# Mutating a minibinder against a clostridial endosialidase

The target was an endosialidase from Clostridia.

Target sequence: MPVVSELIRIEDDGTISFGNYELATKSKLQDFEYKGDLYKVKTFHEITKLERNGMFVYESVPGTAVNHFAVDDSEVTFAVEGNQDAQITVQLEDDREYEVFIDGIAVGGMTTNVSGKLVLSVELNEGVRTEIRIAGR

Starting binder sequence: NYEEDAQRAAELVNDFFEKYGFDPESTAPEQRQFMMQLTALGFNKKQLEKILTENGVYEKFPDQVEAIYEFFFG

Computed backbone of the complex, before any changes:
Amino acid sequence: MPVVSELIRIEDDGTISFGNYELATKSKLQDFEYKGDLYKVKTFHEITKLERNGMFVYESVPGTAVNHFAVDDSEVTFAVEGNQDAQITVQLEDDREYEVFIDGIAVGGMTTNVSGKLVLSVELNEGVRTEIRIAGR
Amino acid sequence: NYEEDAQRAAELVNDFFEKYGFDPESTAPEQRQFMMQLTALGFNKKQLEKILTENGVYEKFPDQVEAIYEFFFG
Repeated sequence: MPVVSELIRIEDDGTISFGNYELATKSKLQDFEYKGDLYKVKTFHEITKLERNGMFVYESVPGTAVNHFAVDDSEVTFAVEGNQDAQITVQLEDDREYEVFIDGIAVGGMTTNVSGKLVLSVELNEGVRTEIRIAGR
Repeated sequence: NYEEDAQRAAELVNDFFEKYGFDPESTAPEQRQFMMQLTALGFNKKQLEKILTENGVYEKFPDQVEAIYEFFFG
């Protein structure tokens, strides 16, 4: 579960991984092609952000590394690592309830804001993989 | 609602700039808290530009507002 030194890559399972919270200065990579879309990643120790076709997908404060990021009709799943607790924001459907699981444990239902984003506070420790699943109700 | 969140954004940004100022290289806890609070409101760049211009924050702190646009959206 190491940081993504190339900033973003496609994994063997067809998901993507992105982010390098170890960087001292912000690094960007844009126009990364994946499944017919263009992705942009922006990452360093203070922030990790992913956009698809110029639209928000994921953001963390401070920076994180994200592995095996997968989206289907009603579910987002990924593993995340960071060296301190993070606020993670994920683009979903607006005005919708989701159930959030951290390491397989339901932490409660949450409703997206008017922009369709869901905001999570997650405890992170360096070298420890945290599994996130956000499932639509 | 949008109007309440827009007011919160304008106040959050104005108050942070008055007290601390934004430095894109800073690791200060106050700046991280500001970033977390602003991100949680969920505005895109165009929305935030309108909010900060209409509430006079851009006029008061133009360089700092441009710095957060570049940091978050650049």

All structures and effects described here were predicted by computation and judged at the binding interface, not measured.

## Mutant 1: M to V at position 36

M36, in the binder's second helix, lay against the target's V61 and Q87 and formed a backbone hydrogen bond with Q87. With valine in its place, the binder was expected to bind much more tightly, and this mutant became the current lead.

V36 still touched V61 and Q87, although the hydrogen bond disappeared, as did contacts from binder G42 to target S115 and from binder F72 to target I47. Meanwhile, binder R32 settled against target V61 and P62, and binder T39 against target F56. The compact, branched valine probably filled its site while letting the rest of the helix sit closer.

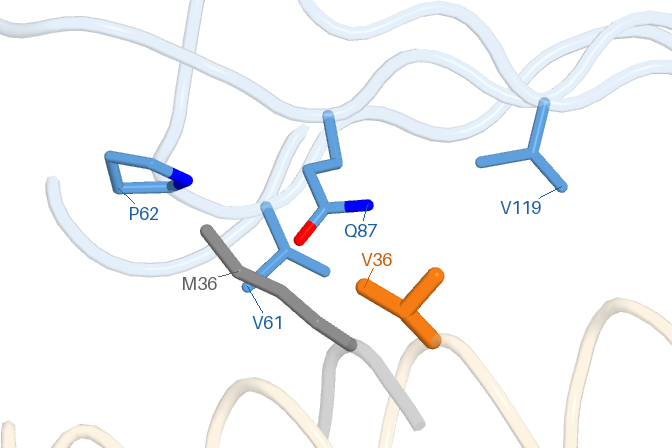
M to V at position 36, with the old side chain in gray, the new one in orange, and target V61, P62, Q87 and V119 in blue. Throughout, dashed lines are the polar contacts of just the one model drawn; the text goes by what most predictions agree on, which may be fewer bonds.

## Mutant 2: G to Y at position 74

G74, the binder's C-terminal residue, made a backbone hydrogen bond with target K40. The tyrosine variant was predicted to be less able to bind the target, and it was set aside.

Y74 only grazed target K28, K40 and K42, and the hydrogen bond was gone. Glycine's flexibility may have let the chain end turn toward K40.

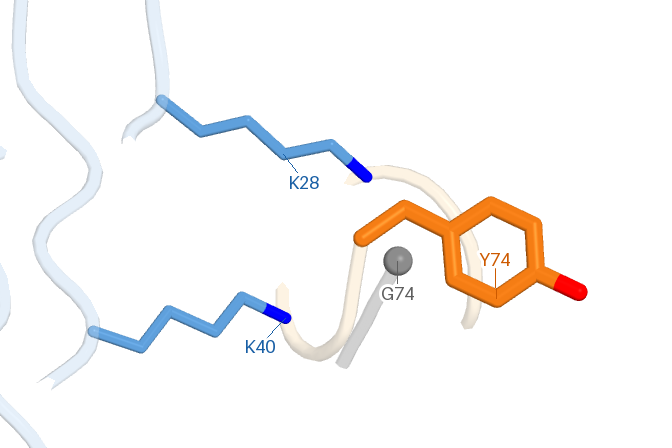
G to Y at position 74, beside target K28 and K40.

## Mutant 3: V to R at position 36

In the current lead, V36 rested on target V61 and Q87. Arginine was evaluated here for its effect on binding, and the prediction was unfavorable, so valine stayed.

R36 touched both residues and added hydrogen bonds to them, while binder G42 gained backbone bonds with target S115 and K117. However, the packing that binder R32 and T39 had acquired with valine was lost. Like methionine, arginine may have been too long for the helix to seat closely, a cost the extra hydrogen bonds apparently did not repay.

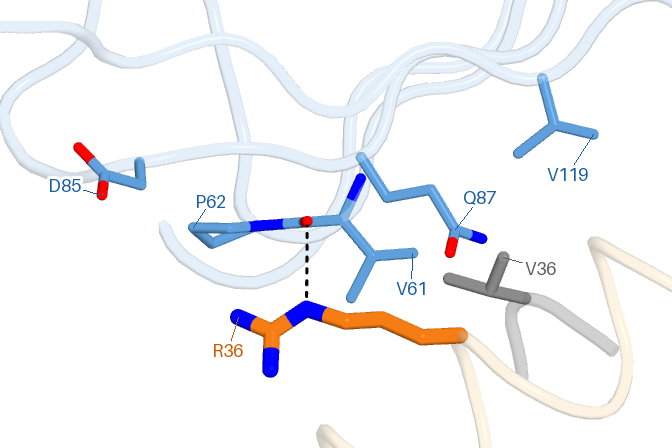
V to R at position 36, with target V61, P62, D85, Q87 and V119.

## Mutant 4: F to L at position 71

F71, in the binder's fourth helix, nestled against target F44 and I47 and made a backbone hydrogen bond with target K42. Leucine made the modelled binding far worse and was not kept.

L71 held the backbone bond but reached neither F44 nor I47, and binder M35 lost contact with target V61. Hydrophobic character alone seemed insufficient, as this patch probably needed the breadth of an aromatic ring.

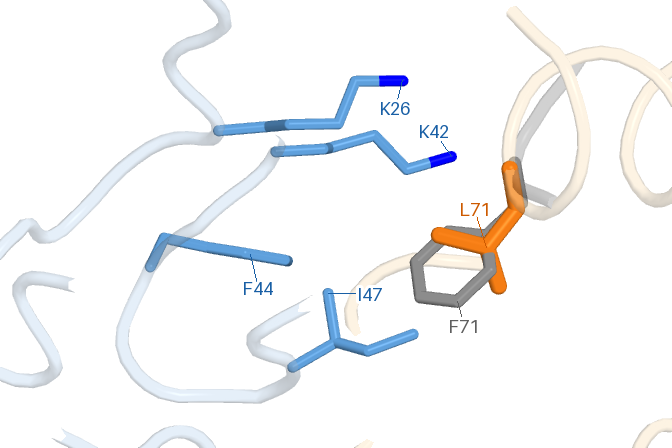
F to L at position 71, with target K26, K42, F44 and I47.

## Mutant 5: T to S at position 27

T27, in a binder loop, leaned against target E46. With serine there, the binder was expected to bind more tightly, and the mutation joined V36 in the current lead.

S27 formed a hydrogen bond with E46, and farther away binder G74 gained a backbone bond with target K42. Removing threonine's methyl group may have freed the hydroxyl to point at the carboxylate.

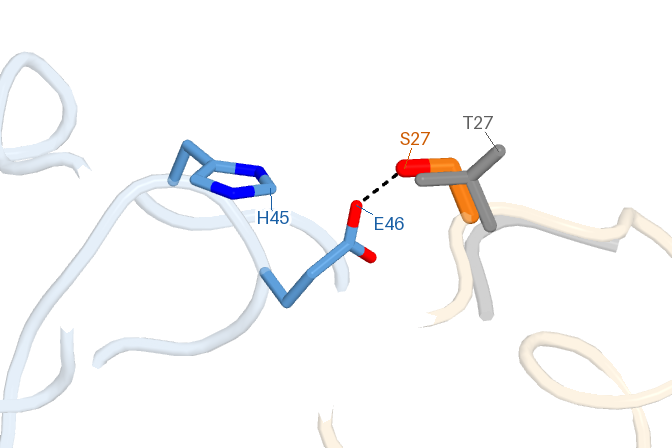
T to S at position 27, beside target H45 and E46.

## Mutant 6: F to W at position 71

Binder F71 still covered target F44 and I47 and bonded through the backbone with target K42. The tryptophan variant was predicted to be about as able to bind as the current lead, which kept phenylalanine.

W71 preserved these contacts, although binder F72 and G74 lost their backbone bonds with K42. Alongside the leucine result, this suggested that an aromatic face mattered, but that a larger one offered no net gain.

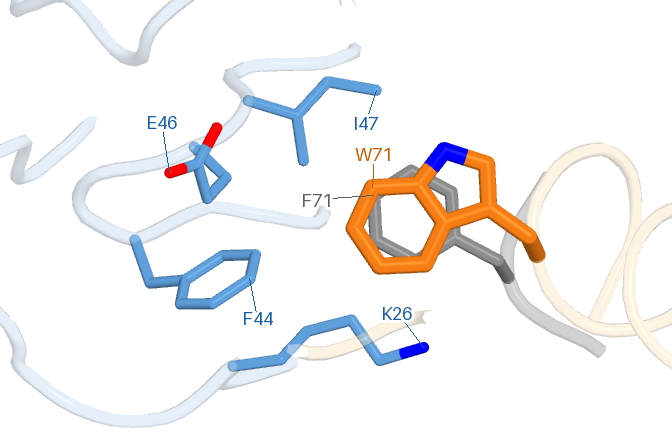
F to W at position 71, with target K26, F44, E46 and I47.

## Mutant 7: V to A at position 36

The binder's V36 spanned target V61 and Q87. When alanine was evaluated, the computed effect on binding was strongly unfavorable, and valine remained.

A36 touched Q87 but no longer reached V61. With methionine and arginine apparently too long and alanine too short, the site seemed to select closely for size.

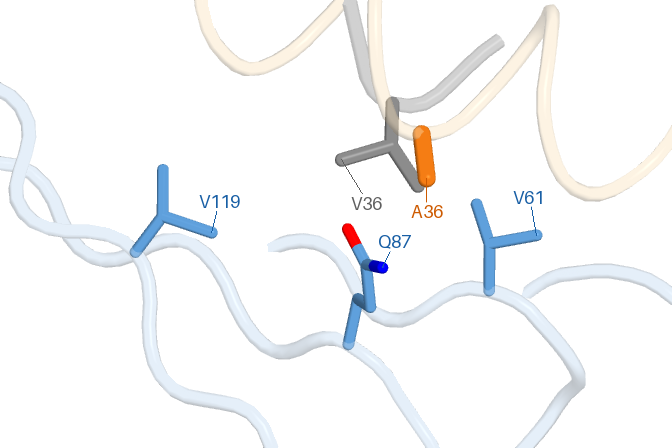
V to A at position 36, with target V61, Q87 and V119.

## Mutant 8: E to Y at position 25

E25, in a binder loop, made only glancing contact with target A24 and F44. Tyrosine was predicted to make the binder bind better, and it entered the current lead alongside S27 and V36.

Y25 lay against the target's T25 and F44. Its ring probably offered the nonpolar F44 a more suitable partner than a carboxylate, which prefers to stay in water.

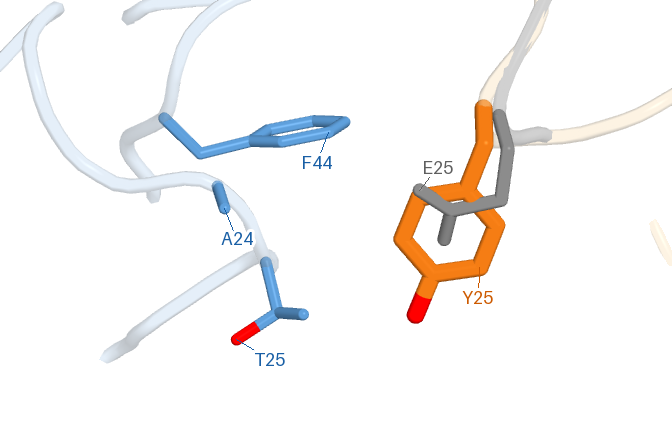
E to Y at position 25, with target A24, T25 and F44.

## Mutant 9: Y to M at position 25

The binder's new Y25 contacted target T25 and F44. With methionine instead, the binder was expected to bind about as tightly, and tyrosine was retained.

M25 kept the contact with F44 but not with target T25. The benefit at this position therefore seemed to come from covering F44 with nonpolar surface, aromatic or otherwise.

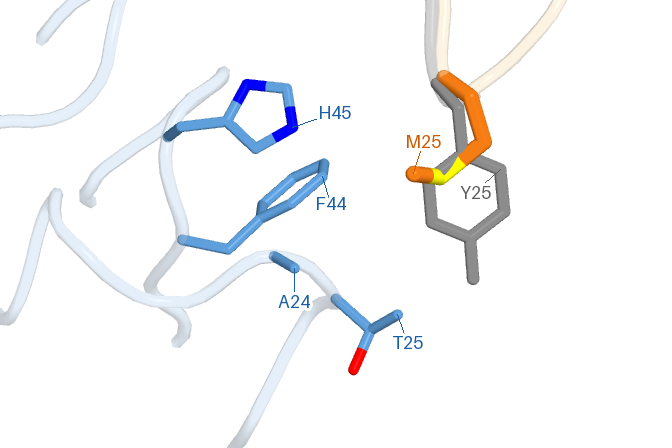
Y to M at position 25, with target A24, T25, F44 and H45.

## Mutant 10: P to Y at position 24

P24, in the same binder loop, just brushed target F44 and E46. The tyrosine variant was predicted to be far less able to bind, and the current lead stood.

Y24 found no consistent partner on the target, and binder G74 lost its backbone bond with target K42. Proline restricts backbone rotation, so it may have served mainly to hold the loop in shape for binder Y25 and S27.

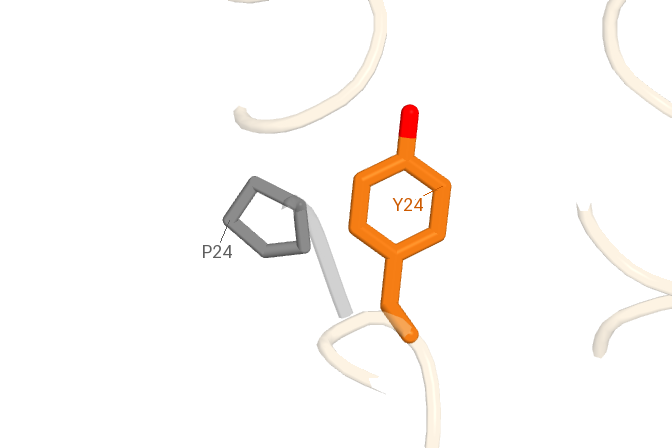
P to Y at position 24, with the old binder overlaid on the new pose and no target residue near enough to draw.

## Mutant 11: P to H at position 24

Binder P24, at the fringe of target F44 and E46, was next replaced with histidine. The predicted effect on binding was strongly unfavorable, so proline stayed.

H24 made no lasting target contact. Binder A40 gained a backbone bond with target S115, but the bonds from binder S27 to target E46 and from binder G74 to target K42 disappeared. This again suggested a structural role for proline.

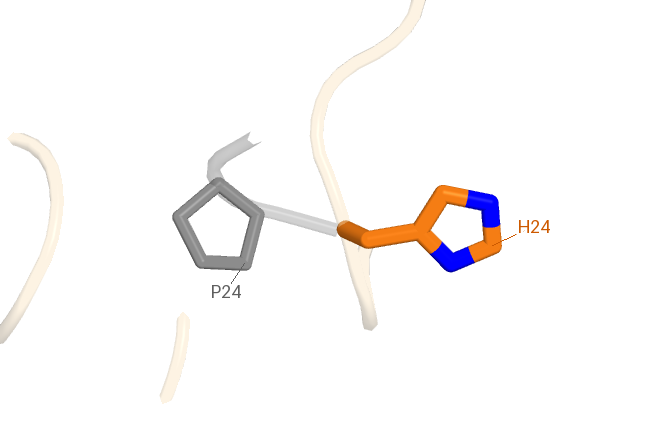
P to H at position 24, with no target residue near enough to draw.

## Mutant 12: N to W at position 1

N1, at the binder's N terminus, had no stable contact with the target. Tryptophan made the computed binding worse and was discarded.

W1 reached target V114, an apparently suitable nonpolar partner, so the contacts did not explain the decline.

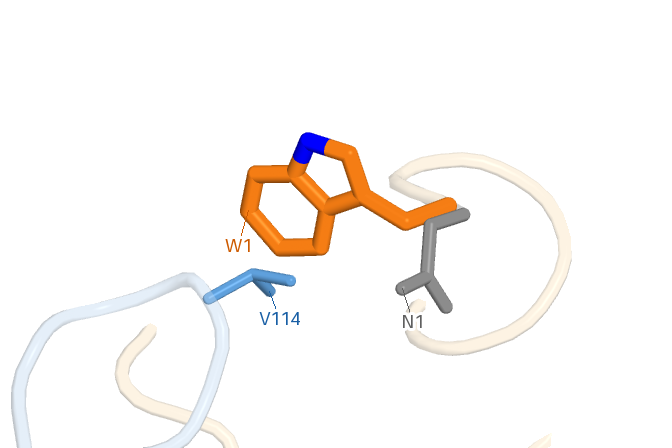
N to W at position 1, beside target V114.

## Mutant 13: L to V at position 41

L41, in the binder's second helix, lightly touched target S115. With valine there, the binder was expected to bind less tightly, and leucine was kept.

V41 touched S115 just as lightly, leaving no explanation in the contacts. One possibility was that valine, which favors helices less than leucine does, unsettled the end of the helix.

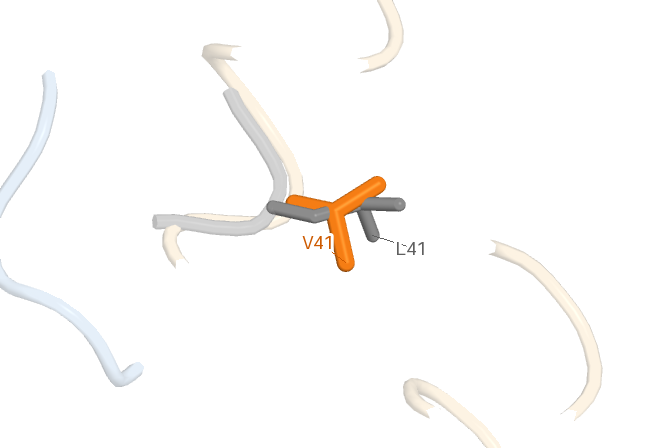
L to V at position 41, with no target residue close enough to show.

## Mutant 14: E to F at position 70

E70, in the binder's fourth helix, formed a backbone hydrogen bond with target K26. The phenylalanine variant was modelled as about equally able to bind, and the current lead was unchanged.

F70 kept that bond, and binder A40 gained one with target S115. The ring found no packing partner on the target, so this position probably contributed through its main chain.

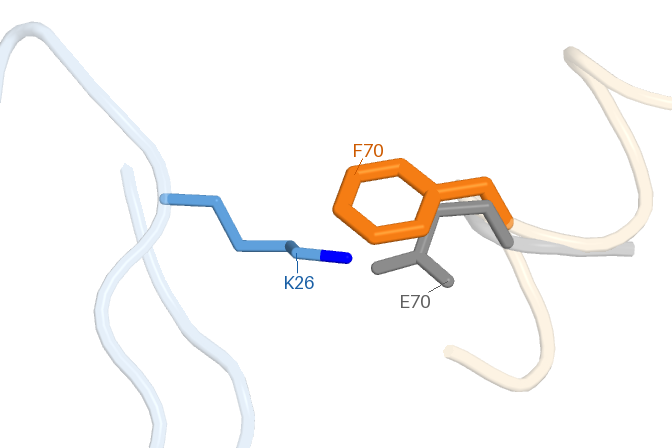
E to F at position 70, beside target K26.

## Mutant 15: T to V at position 39

T39, in the binder's second helix, fitted among target F56, E59 and T89 and hydrogen-bonded to E59. Valine was evaluated in its place, and the prediction for binding was strongly unfavorable. Threonine remained.

The mutant could not be placed on the target with confidence, so its contacts were unknown. Valine resembles threonine in shape but carries a methyl group instead of the hydroxyl, which tentatively pointed to the E59 hydrogen bond as an anchor.

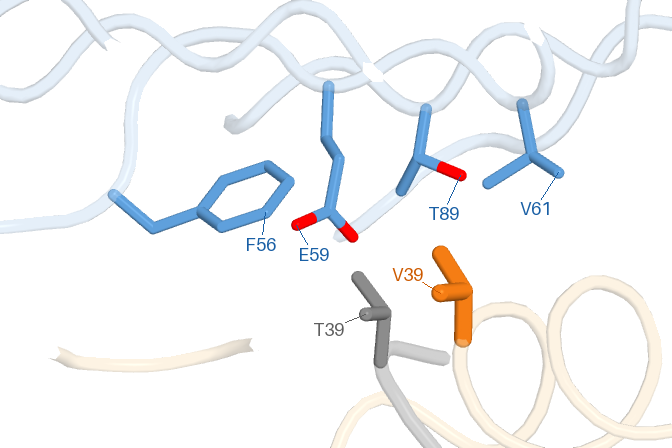
T to V at position 39, with target F56, E59, V61 and T89.

## Mutant 16: S to H at position 27

The binder's S27 was hydrogen-bonded to target E46. Histidine was predicted to make the binder bind worse and was not adopted.

H27 also bonded to E46 and added contact with target H45, so lost contacts could not account for the result. Since serine had also outperformed threonine, the loop may have fitted best with a small side chain here.

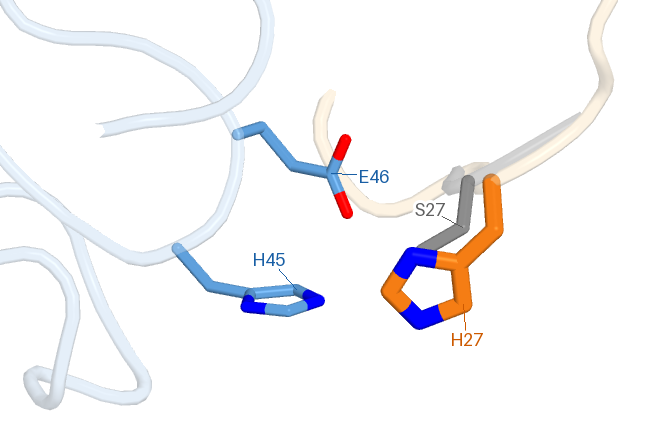
S to H at position 27, beside target H45 and E46.

## Mutant 17: A to V at position 40

A40, in the binder's second helix, made a backbone hydrogen bond with target N113. With valine, the binder was expected to bind about as tightly, and alanine stayed.

V40 kept that bond, added another with target S115 and rested against target V119. There seemed to be room for a larger side chain, but the added contacts brought no clear benefit.

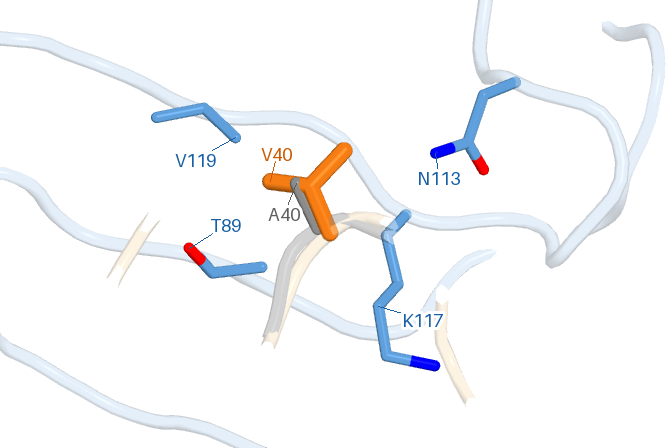
A to V at position 40, with target T89, N113, K117 and V119.

## Mutant 18: R to N at position 32

R32, in the binder's second helix, formed a salt bridge with target E46, lay along target V61 and P62, and hydrogen-bonded to target Q84. The asparagine variant was predicted to be far less able to bind, and arginine was retained.

N32 kept only the V61 contact. Short and neutral, it probably could replace neither arginine's long aliphatic stem nor its charged tip.

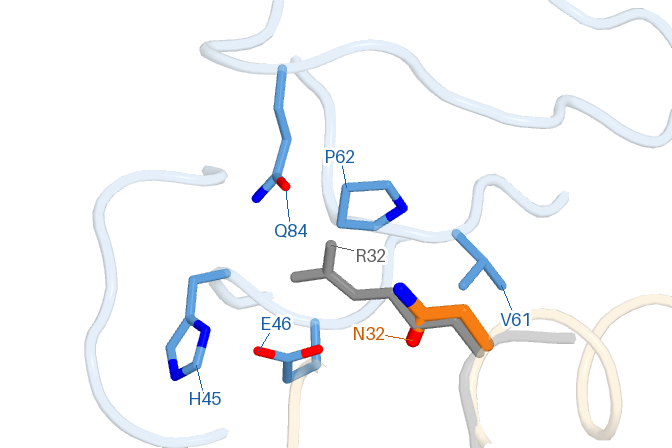
R to N at position 32, with target H45, E46, V61, P62 and Q84.

## The final design and what the target wanted

The best design carried M to V at position 36, T to S at position 27 and E to Y at position 25. It was predicted to bind far better than the starting binder, and its interface was modelled with confidence.

Final binder sequence: NYEEDAQRAAELVNDFFEKYGFDPYSSAPEQRQFMVQLTALGFNKKQLEKILTENGVYEKFPDQVEAIYEFFFG

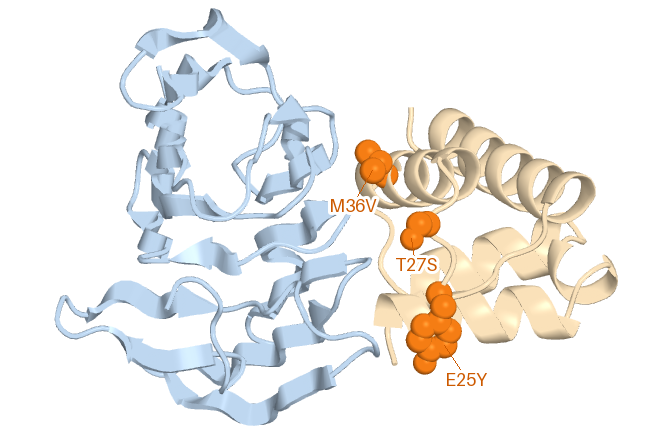
The whole final complex, with the target in pale blue, the binder in pale orange, and side chains that differ from the start as orange spheres.

The predictions favored a second helix seated closely over target V61. On the binder, this meant a long, positive arginine at 32 to reach target E46 and Q84, a compact valine at 36, and threonine's hydroxyl at 39 for target E59. The target's nonpolar F44 and I47 were best served by an aromatic ring at binder position 71, with tyrosine or methionine at 25 also covering F44. The binder loop did best with proline at 24 and a small hydrogen-bond donor at 27. Binder residues 70 to 74 made backbone bonds with target lysines, and glycine was preferred to tyrosine at the chain end.

The predictions argued most strongly against replacing the binder's P24, shortening R32 or V36, removing the hydroxyl of T39, or losing the ring of F71. They also disfavored long side chains at 36, histidine at 27, valine at 41 and bulky aromatics at either terminus. Extra contacts alone did not ensure better predicted binding, which appeared to depend on matching each side chain's size and chemistry to its site.